# Designing a minibinder for an SHSP domain-containing protein

The target is an SHSP domain-containing protein from Pentapetalae.

Target sequence: MVGQDHVHNPKMKPPIVLTGTAKEGSTGPPIGLIDIGISQSAYLFRVALPGIRNNQSNLKCEIQRDGRVHIEGVVPNVQGLLKSSSTIYQMKFQQRNPPGPFTISFNLPGPVDPRLFSPNFRSDGILEVVVMRPKTQDTNNSSR

Starting binder: EKLRFIFDINMFLKLKAKGRPEFEKFFKQYMDENDDLDKEQKEEAREIFLEQMDEAEKEFKEQ

This is the structural model for those sequences.
């Protein structure tokens, strides 16, 4: 599902100036930026999904035992209309969340137990997931 | 054989939005259906996931 030349019309792009960490933060699209953390028993990962509502029915996640993660969903509103309060706006310039299907794939640093996970959607549009690492015998076999 | 899970993330989020008692009921049933999991690991996961849920709610209220 390769994007069309509809929502990123270069002729409609306003001048935008970025400074500081806004200029240095990301080289990828606004959806799909990830952070990965590790603890002794779990991985935590965060996925930027600004403007993606959890009430959309198509957010799905696949987690594999070897640590591969695949997330897919659909950005709605292919018509480019935004309702705010009682007013409907036609989007003239939209850099964020082009409508259509998306996928996000990455690897965690090691294996997991995919039966033991917990997702949360943060108020800032970040999906946060904790997934348990498998129980290992090497660190606990002989100590109390 | 390779184990993988495909979940509807919205189902989990809707369940958590109903509150802690409903989530704990679901989690117990889910863990019972996976009876080959170690009891200590089940309890550790339960504690971690509940703390995650509480911290997410706290950060939302403070922001």
């Amino acid at each position: 599902m390769v994007g069309q030349d509809h929502v990123h019309n270069p002729k409609m792009k306003p001048p935008i100036v970025l400074t500081g960490t806004a200029k240095e933060g990301s080289t990828g699209p606004p959806i799909g930026l990830i952070d990965i953390g590790i603890s002794q028993s779990a991985y935590l990962f965060r996925v930027a999904l600004p403007g993606i509502r959890n009430n959309q029915s198509n957010l799905k996640c696949e987690i594999q035992r070897d640590g591969r993660v695949h997330i897919e969903g659909v950005v709605p509103n292919v018509q480019g209309l935004l309702k705010s309060s009682s007013t409907i706006y036609q989007m003239k310039f939209q850099q964020r969340n082009p409508p259509g299907p998306f996928t996000i794939s990455f690897n965690l640093p090691g294996p997991v137990d995919p039966r033991l996970f917990s997702p949360n959607f943060r108020s800032d549009g970040i999906l946060e997931v904790v997934v348990m690492r498998p129980k290992t015998q090497d660190t606990n076999n002989s100590s109390r | 054989e390779k184990l993988r899970f495909i979940f509807d993330i919205n189902m989990f989020l809707k369940l958590k939005a109903k509150g802690r008692p409903e989530f704990e009921k679901f989690f117990k049933q889910y863990m019972d259906e996976n009876d080959d999991l170690d009891k200590e690991q089940k309890e550790e996961a339960r504690e971690i996931f509940l703390e995650q849920m509480d911290e997410a709610e706290k950060e939302f209220k403070e922001q």

All structures here, and all verdicts on whether binding rises, falls or holds, are computed rather than measured.

## Around target Leu116 and Phe117

Step 1. Binder loop residue Leu37 rests against target Arg115 and Leu116. Does Leu37→Ile hurt binding?

Prediction: No, it helps, and this variant becomes the reference, the best design so far. Ile37 touches the same residues, while binder Phe5 loses target Arg115. The contacts do not explain the gain.

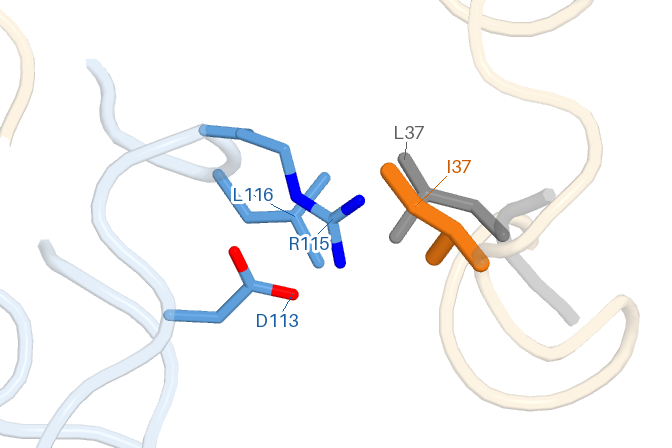
Leu37→Ile beside target Asp113, Arg115 and Leu116, with the old side chain gray, the new one orange and target residues blue. The close-ups each come from a single predicted structure, whose polar contacts are dashed; the text goes by what most predictions agree on, which may be fewer bonds.

Step 2. Binder Asp8 grazes target Leu59. In helix 3, Glu44 hydrogen-bonds to target Ser41 and touches Met132, while Phe49 covers target Leu116, Phe117, Ser118, Val130 and Met132. Is Asp8→Gln/Glu44→Arg/Phe49→Tyr expected to strengthen or weaken binding?

Prediction: To weaken it. Gln8 reaches target Lys60, but Arg44 drops the Ser41 bond. Tyr49 bonds to the target's Phe117 backbone and leaves Leu116, Val130 and Met132, and binder Phe7 also loses contacts. Reduced nonpolar packing may be the cost.

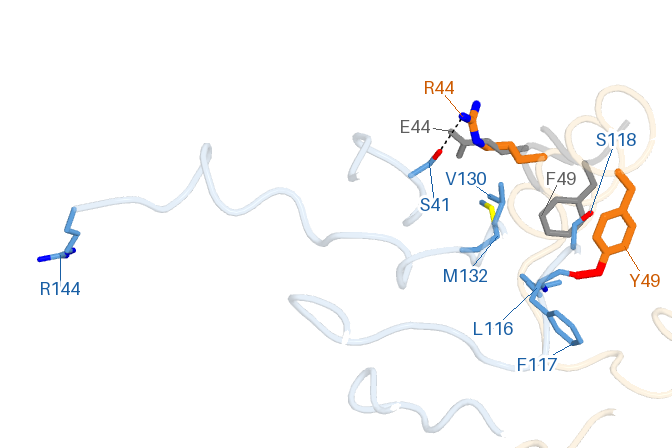
Phe49→Tyr and Glu44→Arg with target Ser41, Leu116, Phe117, Ser118, Val130 and Met132.

Step 3. In helix 1, binder Ile9 makes a backbone hydrogen bond with target Leu59 and touches Lys60, Cys61, Pro119 and Leu127. Binder Asn34 skims target Arg115, and Gln52 bonds to target Ser118. Does Ile9→Val/Asn34→Phe/Gln52→Ser impair binding?

Prediction: No; binding is left about the same, and the reference stays. Val9 retains only target Leu59 and Leu127, Phe34 lies against Arg115, and Ser52 bonds to Asn120 instead of Ser118. Gains and losses may cancel.

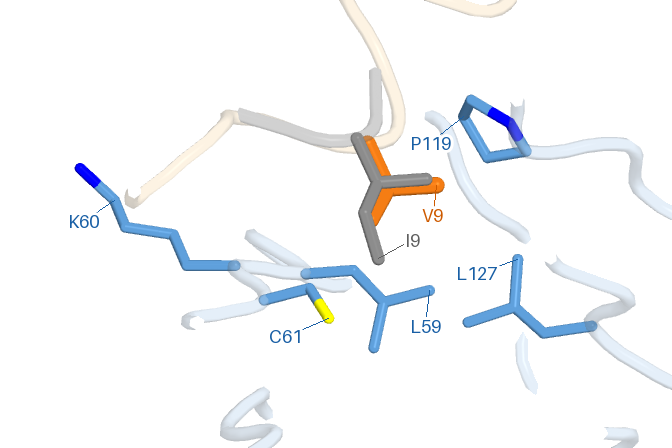
Ile9→Val among target Leu59, Lys60, Cys61, Pro119 and Leu127.

Step 4. Binder Phe49 bridges two target strands, from Leu116 across to Val130 and Met132. With Phe49→Val, is binding tightened or loosened?

Prediction: Loosened, by the look of it. Val49 only brushes target Ser118. Binder Ile48 picks up target Val130, but valine seems too short to cover this largely nonpolar patch.

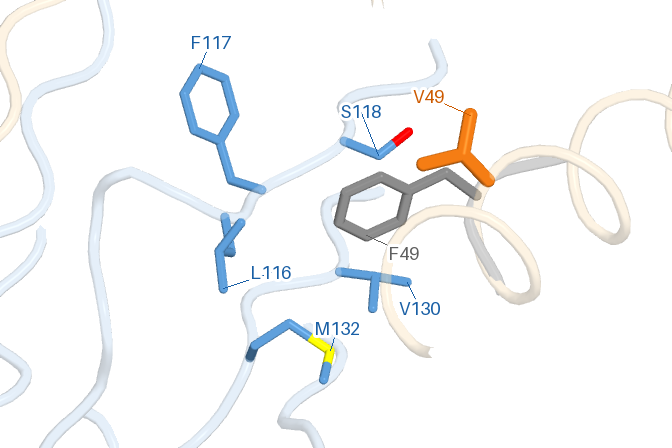
Phe49→Val facing target Leu116, Phe117, Ser118, Val130 and Met132.

Step 5. The same binder ring could give way to isoleucine, a carbon larger than valine. Is Phe49→Ile harmful or helpful?

Prediction: Harmful, apparently. Ile49 touches only target Ser118. Binder Ala45 and Gln52 take up target Leu116 and Val130, without making good the loss. The patch probably needs the ring's reach and shape as well as its hydrophobicity.

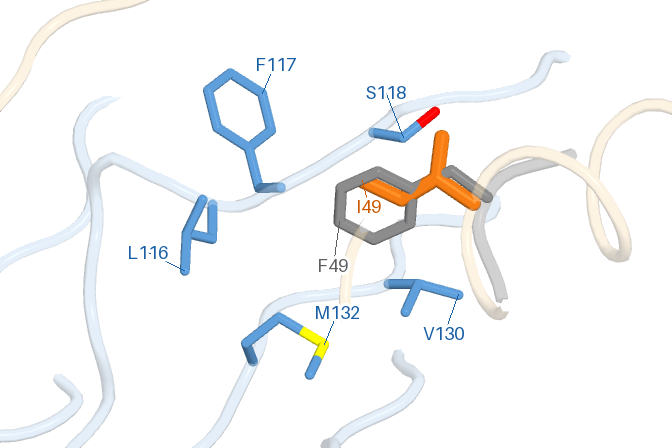
Phe49→Ile facing target Leu116, Phe117, Ser118, Val130 and Met132.

## The binder strand and helix 1

Step 6. Binder strand residue Phe7 pairs its backbone with target Cys61 and sets its ring among Cys61, Ile63, Phe117 and Pro119. Where does Phe7→Leu land relative to the reference?

Prediction: On par, and it is not kept. Leu7 holds the pairing but otherwise touches only target Phe117. Binder Ile9 loses its backbone bond, while Leu13 gains target Pro119, perhaps in compensation. A ring appears optional here.

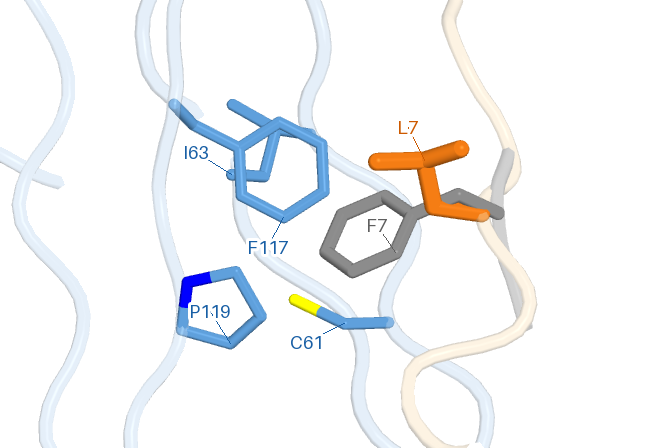
Phe7→Leu among target Cys61, Ile63, Phe117 and Pro119.

Step 7. Binder Ile9 nestles by target Leu59 and Leu127, Asp38 touches target Lys135, and Glu44 meets target Ser41 and Met132. Does Ile9→Tyr/Asp38→His/Glu44→Asn hurt binding?

Prediction: Yes, it does. Tyr9 loses the backbone bond and merely grazes target Ser57. His38 keeps Lys135, but Asn44 gives up Ser41, and binder Phe7 parts from target Cys61 and Ile63. Tyrosine may be too bulky, though it is not tested alone.

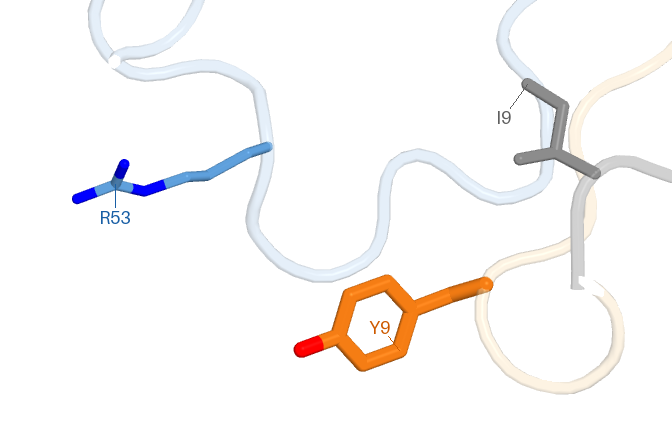
Ile9→Tyr near target Arg53, with the old binder laid onto the new pose.

Step 8. Binder Arg4 and Asp36 form salt bridges with target Glu62 and Arg115, respectively, and Ile37 leans on target Arg115 and Leu116. Is Arg4→Asn/Asp36→Tyr/Ile37→Gln expected to strengthen or weaken binding?

Prediction: To weaken it. Asn4 hydrogen-bonds to target Glu62, Tyr36 bonds to Asp113 and touches Arg115 and Leu116, and Gln37 finds no lasting partner. These neutral contacts probably cannot replace the charge pairs and the isoleucine's packing.

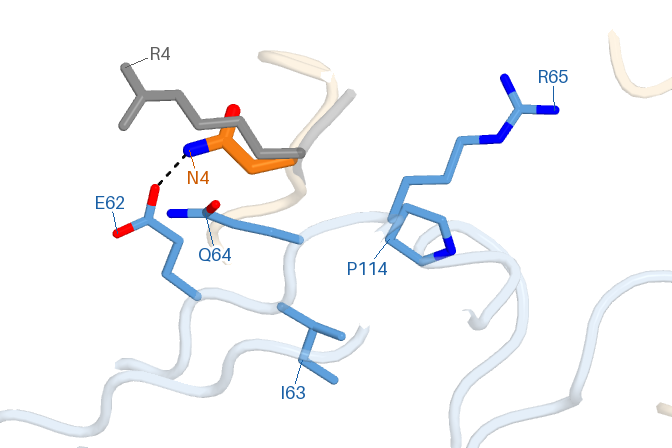
Arg4→Asn beside target Glu62, Ile63, Gln64, Arg65 and Pro114.

Step 9. Binder Ile9 touches target Leu59, Lys60, Cys61, Pro119 and Leu127, while Glu59, late in helix 3, just reaches target Arg122. Does Ile9→Val/Glu59→Asp impair binding?

Prediction: No, it improves binding, giving a new reference. Val9 keeps only target Leu59, backbone bond included. The shorter Asp59 hydrogen-bonds to both the backbone and side chain of target Ser123. Those bonds are a plausible source of the gain, but neither replacement is isolated.

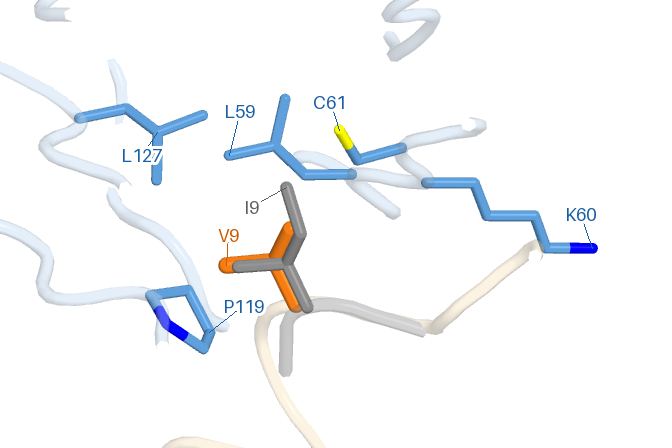
Ile9→Val with target Leu59, Lys60, Cys61, Pro119 and Leu127.

Step 10. Binder Glu1 has no regular partner, and Lys16 in helix 1 bonds to target Ser118 and the Pro119 backbone. With Glu1→Lys/Lys16→Gln, is binding tightened or loosened?

Prediction: Loosened, it seems. Gln16 preserves those bonds, so the contacts give no clear cause. Lys1 brings positive charge near target Arg65 and Arg115, which may repel it, and neutral glutamine may bond less strongly than lysine.

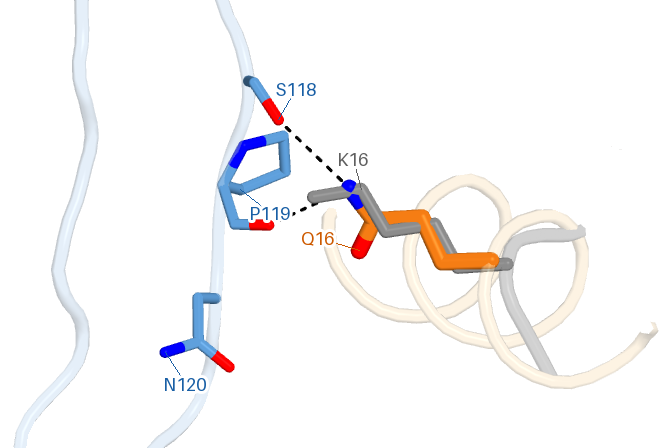
Lys16→Gln beside target Ser118, Pro119 and Asn120.

Step 11. Binder Arg4 pairs with target Glu62, and Asn10, early in helix 1, touches target Asn54 and Asn55. Is Arg4→Asn/Asn10→Pro harmful or helpful?

Prediction: Harmful, apparently. Asn4 again trades the salt bridge for a hydrogen bond, and Pro10 swaps target Asn55 for Leu59. The shared loss with step 8 casts suspicion on the missing charge, although proline also constrains the backbone.

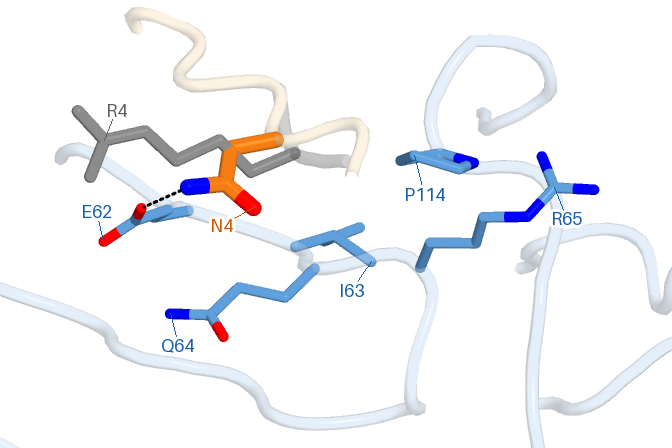
Arg4→Asn with target Glu62, Ile63, Gln64, Arg65 and Pro114.

Step 12. Binder Arg4 and Ile6 both meet target Glu62, and Phe49 spans the target patch from Leu116 to Met132. Where does Arg4→Ser/Ile6→Thr/Phe49→Met land relative to the reference?

Prediction: Below it. Ser4 offers target Glu62 only a neutral hydrogen bond, and Thr6 keeps its contact. Met49 retains just target Phe117 and Ser118. The lost salt bridge, the thinner packing or both could be responsible.

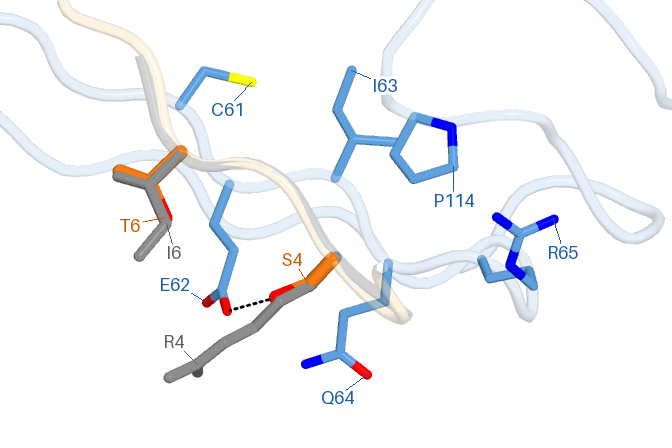
Arg4→Ser and Ile6→Thr along target Cys61, Glu62, Ile63, Gln64, Arg65 and Pro114.

Step 13. Binder Phe7 sits between target Cys61 and Phe117, Asp59 bonds to target Ser123, and the terminal Gln63 touches that serine too. Does Phe7→Met/Asp59→Glu/Gln63→Pro hurt binding?

Prediction: Yes, it hurts. Met7 keeps the backbone pairing and target Phe117, Glu59 only skims Arg122 and Ser123, and Pro63 loses touch. Since Leu7 is tolerated with contacts like those of Met7, the lost hold on Ser123 is the likelier cause.

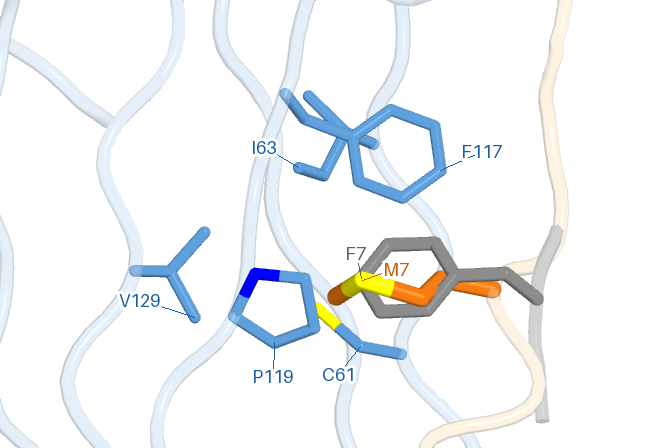
Phe7→Met among target Cys61, Ile63, Phe117, Pro119 and Val129.

Step 14. Binder Phe7 contacts target Cys61, Ile63, Phe117 and Pro119, Ile37 meets target Arg115 and Leu116, and Ala45 touches target Met132. Is Phe7→Trp/Ile37→Ala/Ala45→Asn expected to strengthen or weaken binding?

Prediction: To weaken it greatly. The complex cannot be modelled reliably, so no new contacts can be read. Crowding by tryptophan, a gap left by alanine and a polar asparagine against methionine are all possible causes.

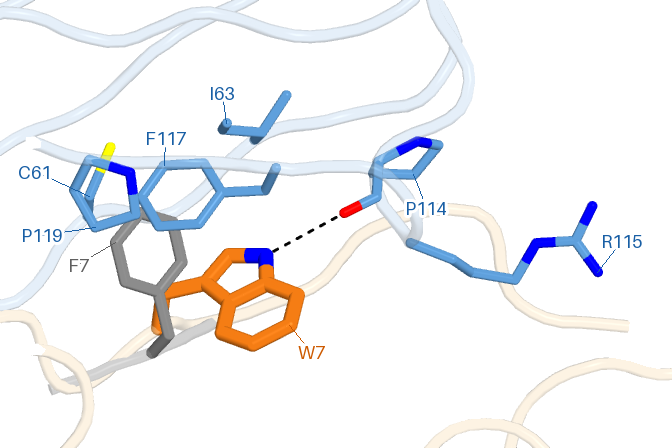
Phe7→Trp with target Cys61, Ile63, Pro114, Arg115, Phe117 and Pro119.

## Along target Arg115, Met132 and Lys135

Step 15. Binder Lys2 touches target Arg115, and Asn10 touches target Asn54 and Asn55. In helix 3, Gln41 contacts target Leu116 and Lys135 and bonds to the Arg133 backbone. Does Lys2→Trp/Asn10→Leu/Gln41→Asn impair binding?

Prediction: Yes, binding is impaired. Trp2 stays on target Arg115, Leu10 keeps only Asn55, and Asn41 only Lys135. Asparagine may be too short to reach the target backbone.

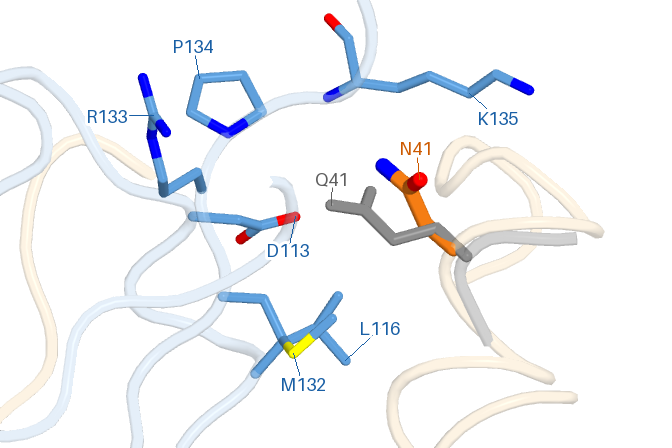
Gln41→Asn near target Asp113, Leu116, Met132, Arg133, Pro134 and Lys135.

Step 16. Binder Val9 meets target Leu59, Glu40 forms a salt bridge with target Lys135, and Phe49 reaches target Val130 and Met132. With Val9→Ile/Glu40→Ser/Phe49→Met, is binding tightened or loosened?

Prediction: Much loosened, by the look of it. Ile9 regains target Cys61 and Leu127, but Ser40 makes only a hydrogen bond to Lys135, and Met49 misses Val130 and Met132. Weakening both sites on helix 3 may explain the large drop.

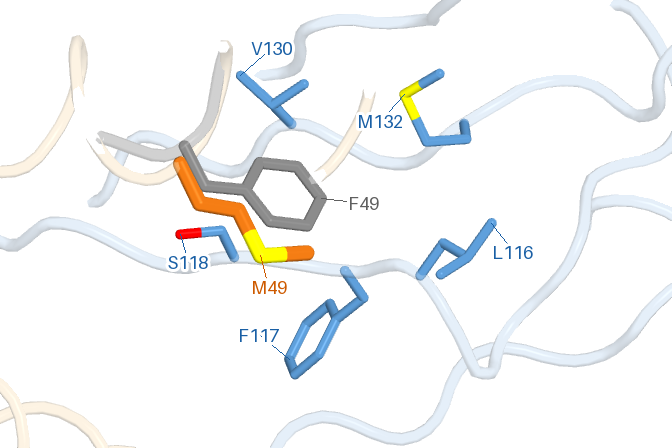
Phe49→Met facing target Leu116, Phe117, Ser118, Val130 and Met132.

Step 17. Binder Phe5 pairs its backbone with target Ile63 and touches Pro114 and Phe117. Binder Ile6 lies on target Glu62, and Asn34 skims target Arg115. Is Phe5→Met/Ile6→Thr/Asn34→Phe harmful or helpful?

Prediction: Helpful, apparently, and this becomes the reference. Flexible Met5 keeps the old contacts and adds target Arg115, which Phe34 also covers. Thr6 stays on Glu62. Fuller packing around the arginine, whose flat charged end suits an aromatic neighbor, may explain the gain; no single replacement can be credited.

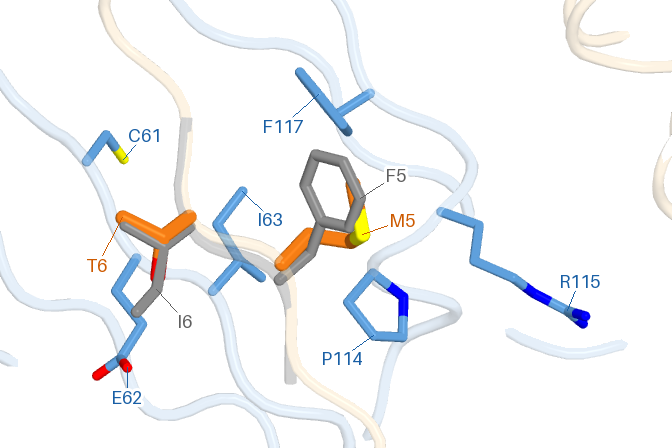
Phe5→Met and Ile6→Thr with target Cys61, Glu62, Ile63, Pro114, Arg115 and Phe117.

Step 18. Binder Asp8 brushes target Leu59 and Lys60, Leu13 touches target Asn120 and Phe121, and Gln41 meets target Leu116, Arg133 and Lys135. Where does Asp8→Asn/Leu13→Gln/Gln41→Arg land relative to the reference?

Prediction: On par, so the reference stays. Asn8 remains marginal, Gln13 bonds to the target's Phe121 backbone, and Arg41 keeps the Arr133 bond while adding Met132. Binder Glu1 gains a salt bridge to target Arg65, but Leu3 loses its packing, perhaps an even exchange.

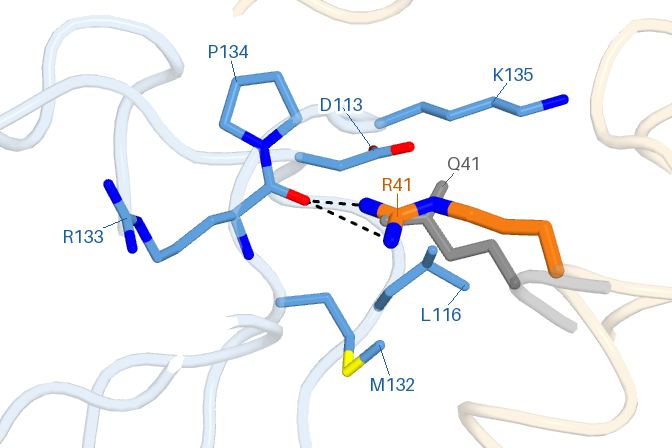
Gln41→Arg near target Asp113, Leu116, Met132, Arg133, Pro134 and Lys135.

Step 19. In helix 2, binder Tyr30 lies against target Arg115 and bonds to its backbone. Binder Phe49 covers its usual patch, and Phe60 has no consistent partner. Does Tyr30→Phe/Phe49→Tyr/Phe60→Met hurt binding?

Prediction: Yes, it hurts. Lacking the hydroxyl, Phe30 loses the bond, and Met60 stays clear of the target. Tyr49 bonds to the target backbone at Leu116 and Phe117 but again leaves Val130 and Met132, probably a poor trade.

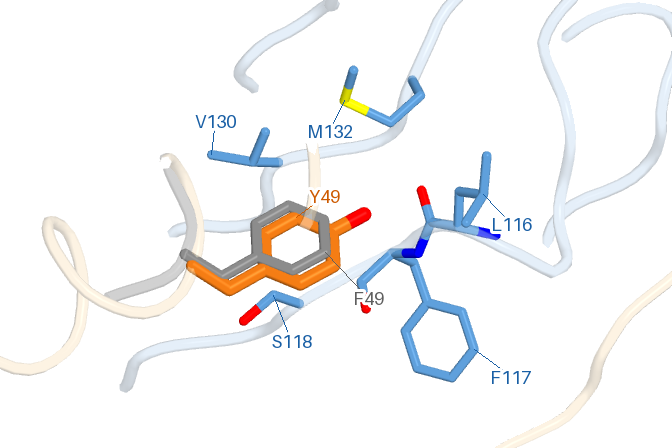
Phe49→Tyr facing target Leu116, Phe117, Ser118, Val130 and Met132.

## What this target wants

The best design comes from step 17 and carries Phe5→Met/Ile6→Thr/Ile9→Val/Asn34→Phe/Leu37→Ile/Glu59→Asp. It is predicted to bind far better than the start, with a confidently modelled interface.

Final binder: EKLRMTFDVNMFLKLKAKGRPEFEKFFKQYMDEFDDIDKEQKEEAREIFLEQMDEAEKDFKEQ

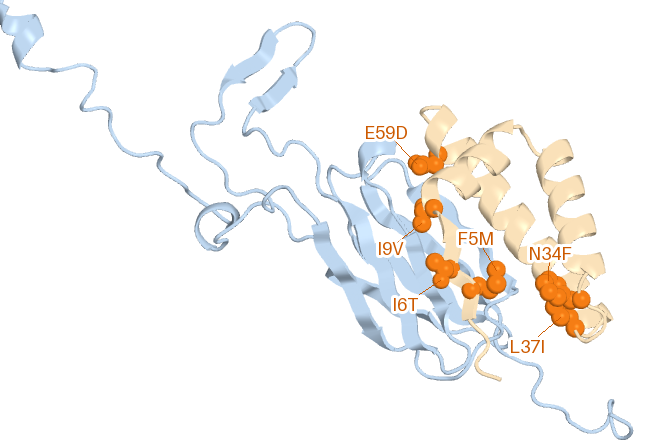
The whole final complex, with the target pale blue, the binder pale orange and side chains that differ from the start as orange spheres.

The predictions favor backbone pairing from binder positions 3, 5, 7 and 9 to target Arg65, Ile63, Cys61 and Leu59. Methionine fits at 5, phenylalanine or leucine at 7, and valine or isoleucine at 9. The clearest preference is binder Phe49: every alternative tried loses target Val130 and Met132, and valine and isoleucine each lower predicted binding alone. Around target Arg115 and Leu116, the favored binder residues are Ile37, which helps by itself, with Tyr30, Phe34 and Asp36.

The polar preferences rest on combined replacements and are less certain. They are binder Arg4 against target Glu62, Lys16 at Ser118 and Pro119, Glu40 against Lys135, a long glutamine or arginine at 41 reaching the Arg133 backbone, and Asp59 at Ser123. The predictions argue against giving up the ring at 49 or adding a hydroxyl to it and, more tentatively, against neutralizing the salt bridges or placing tryptophan at 7 or tyrosine at 9.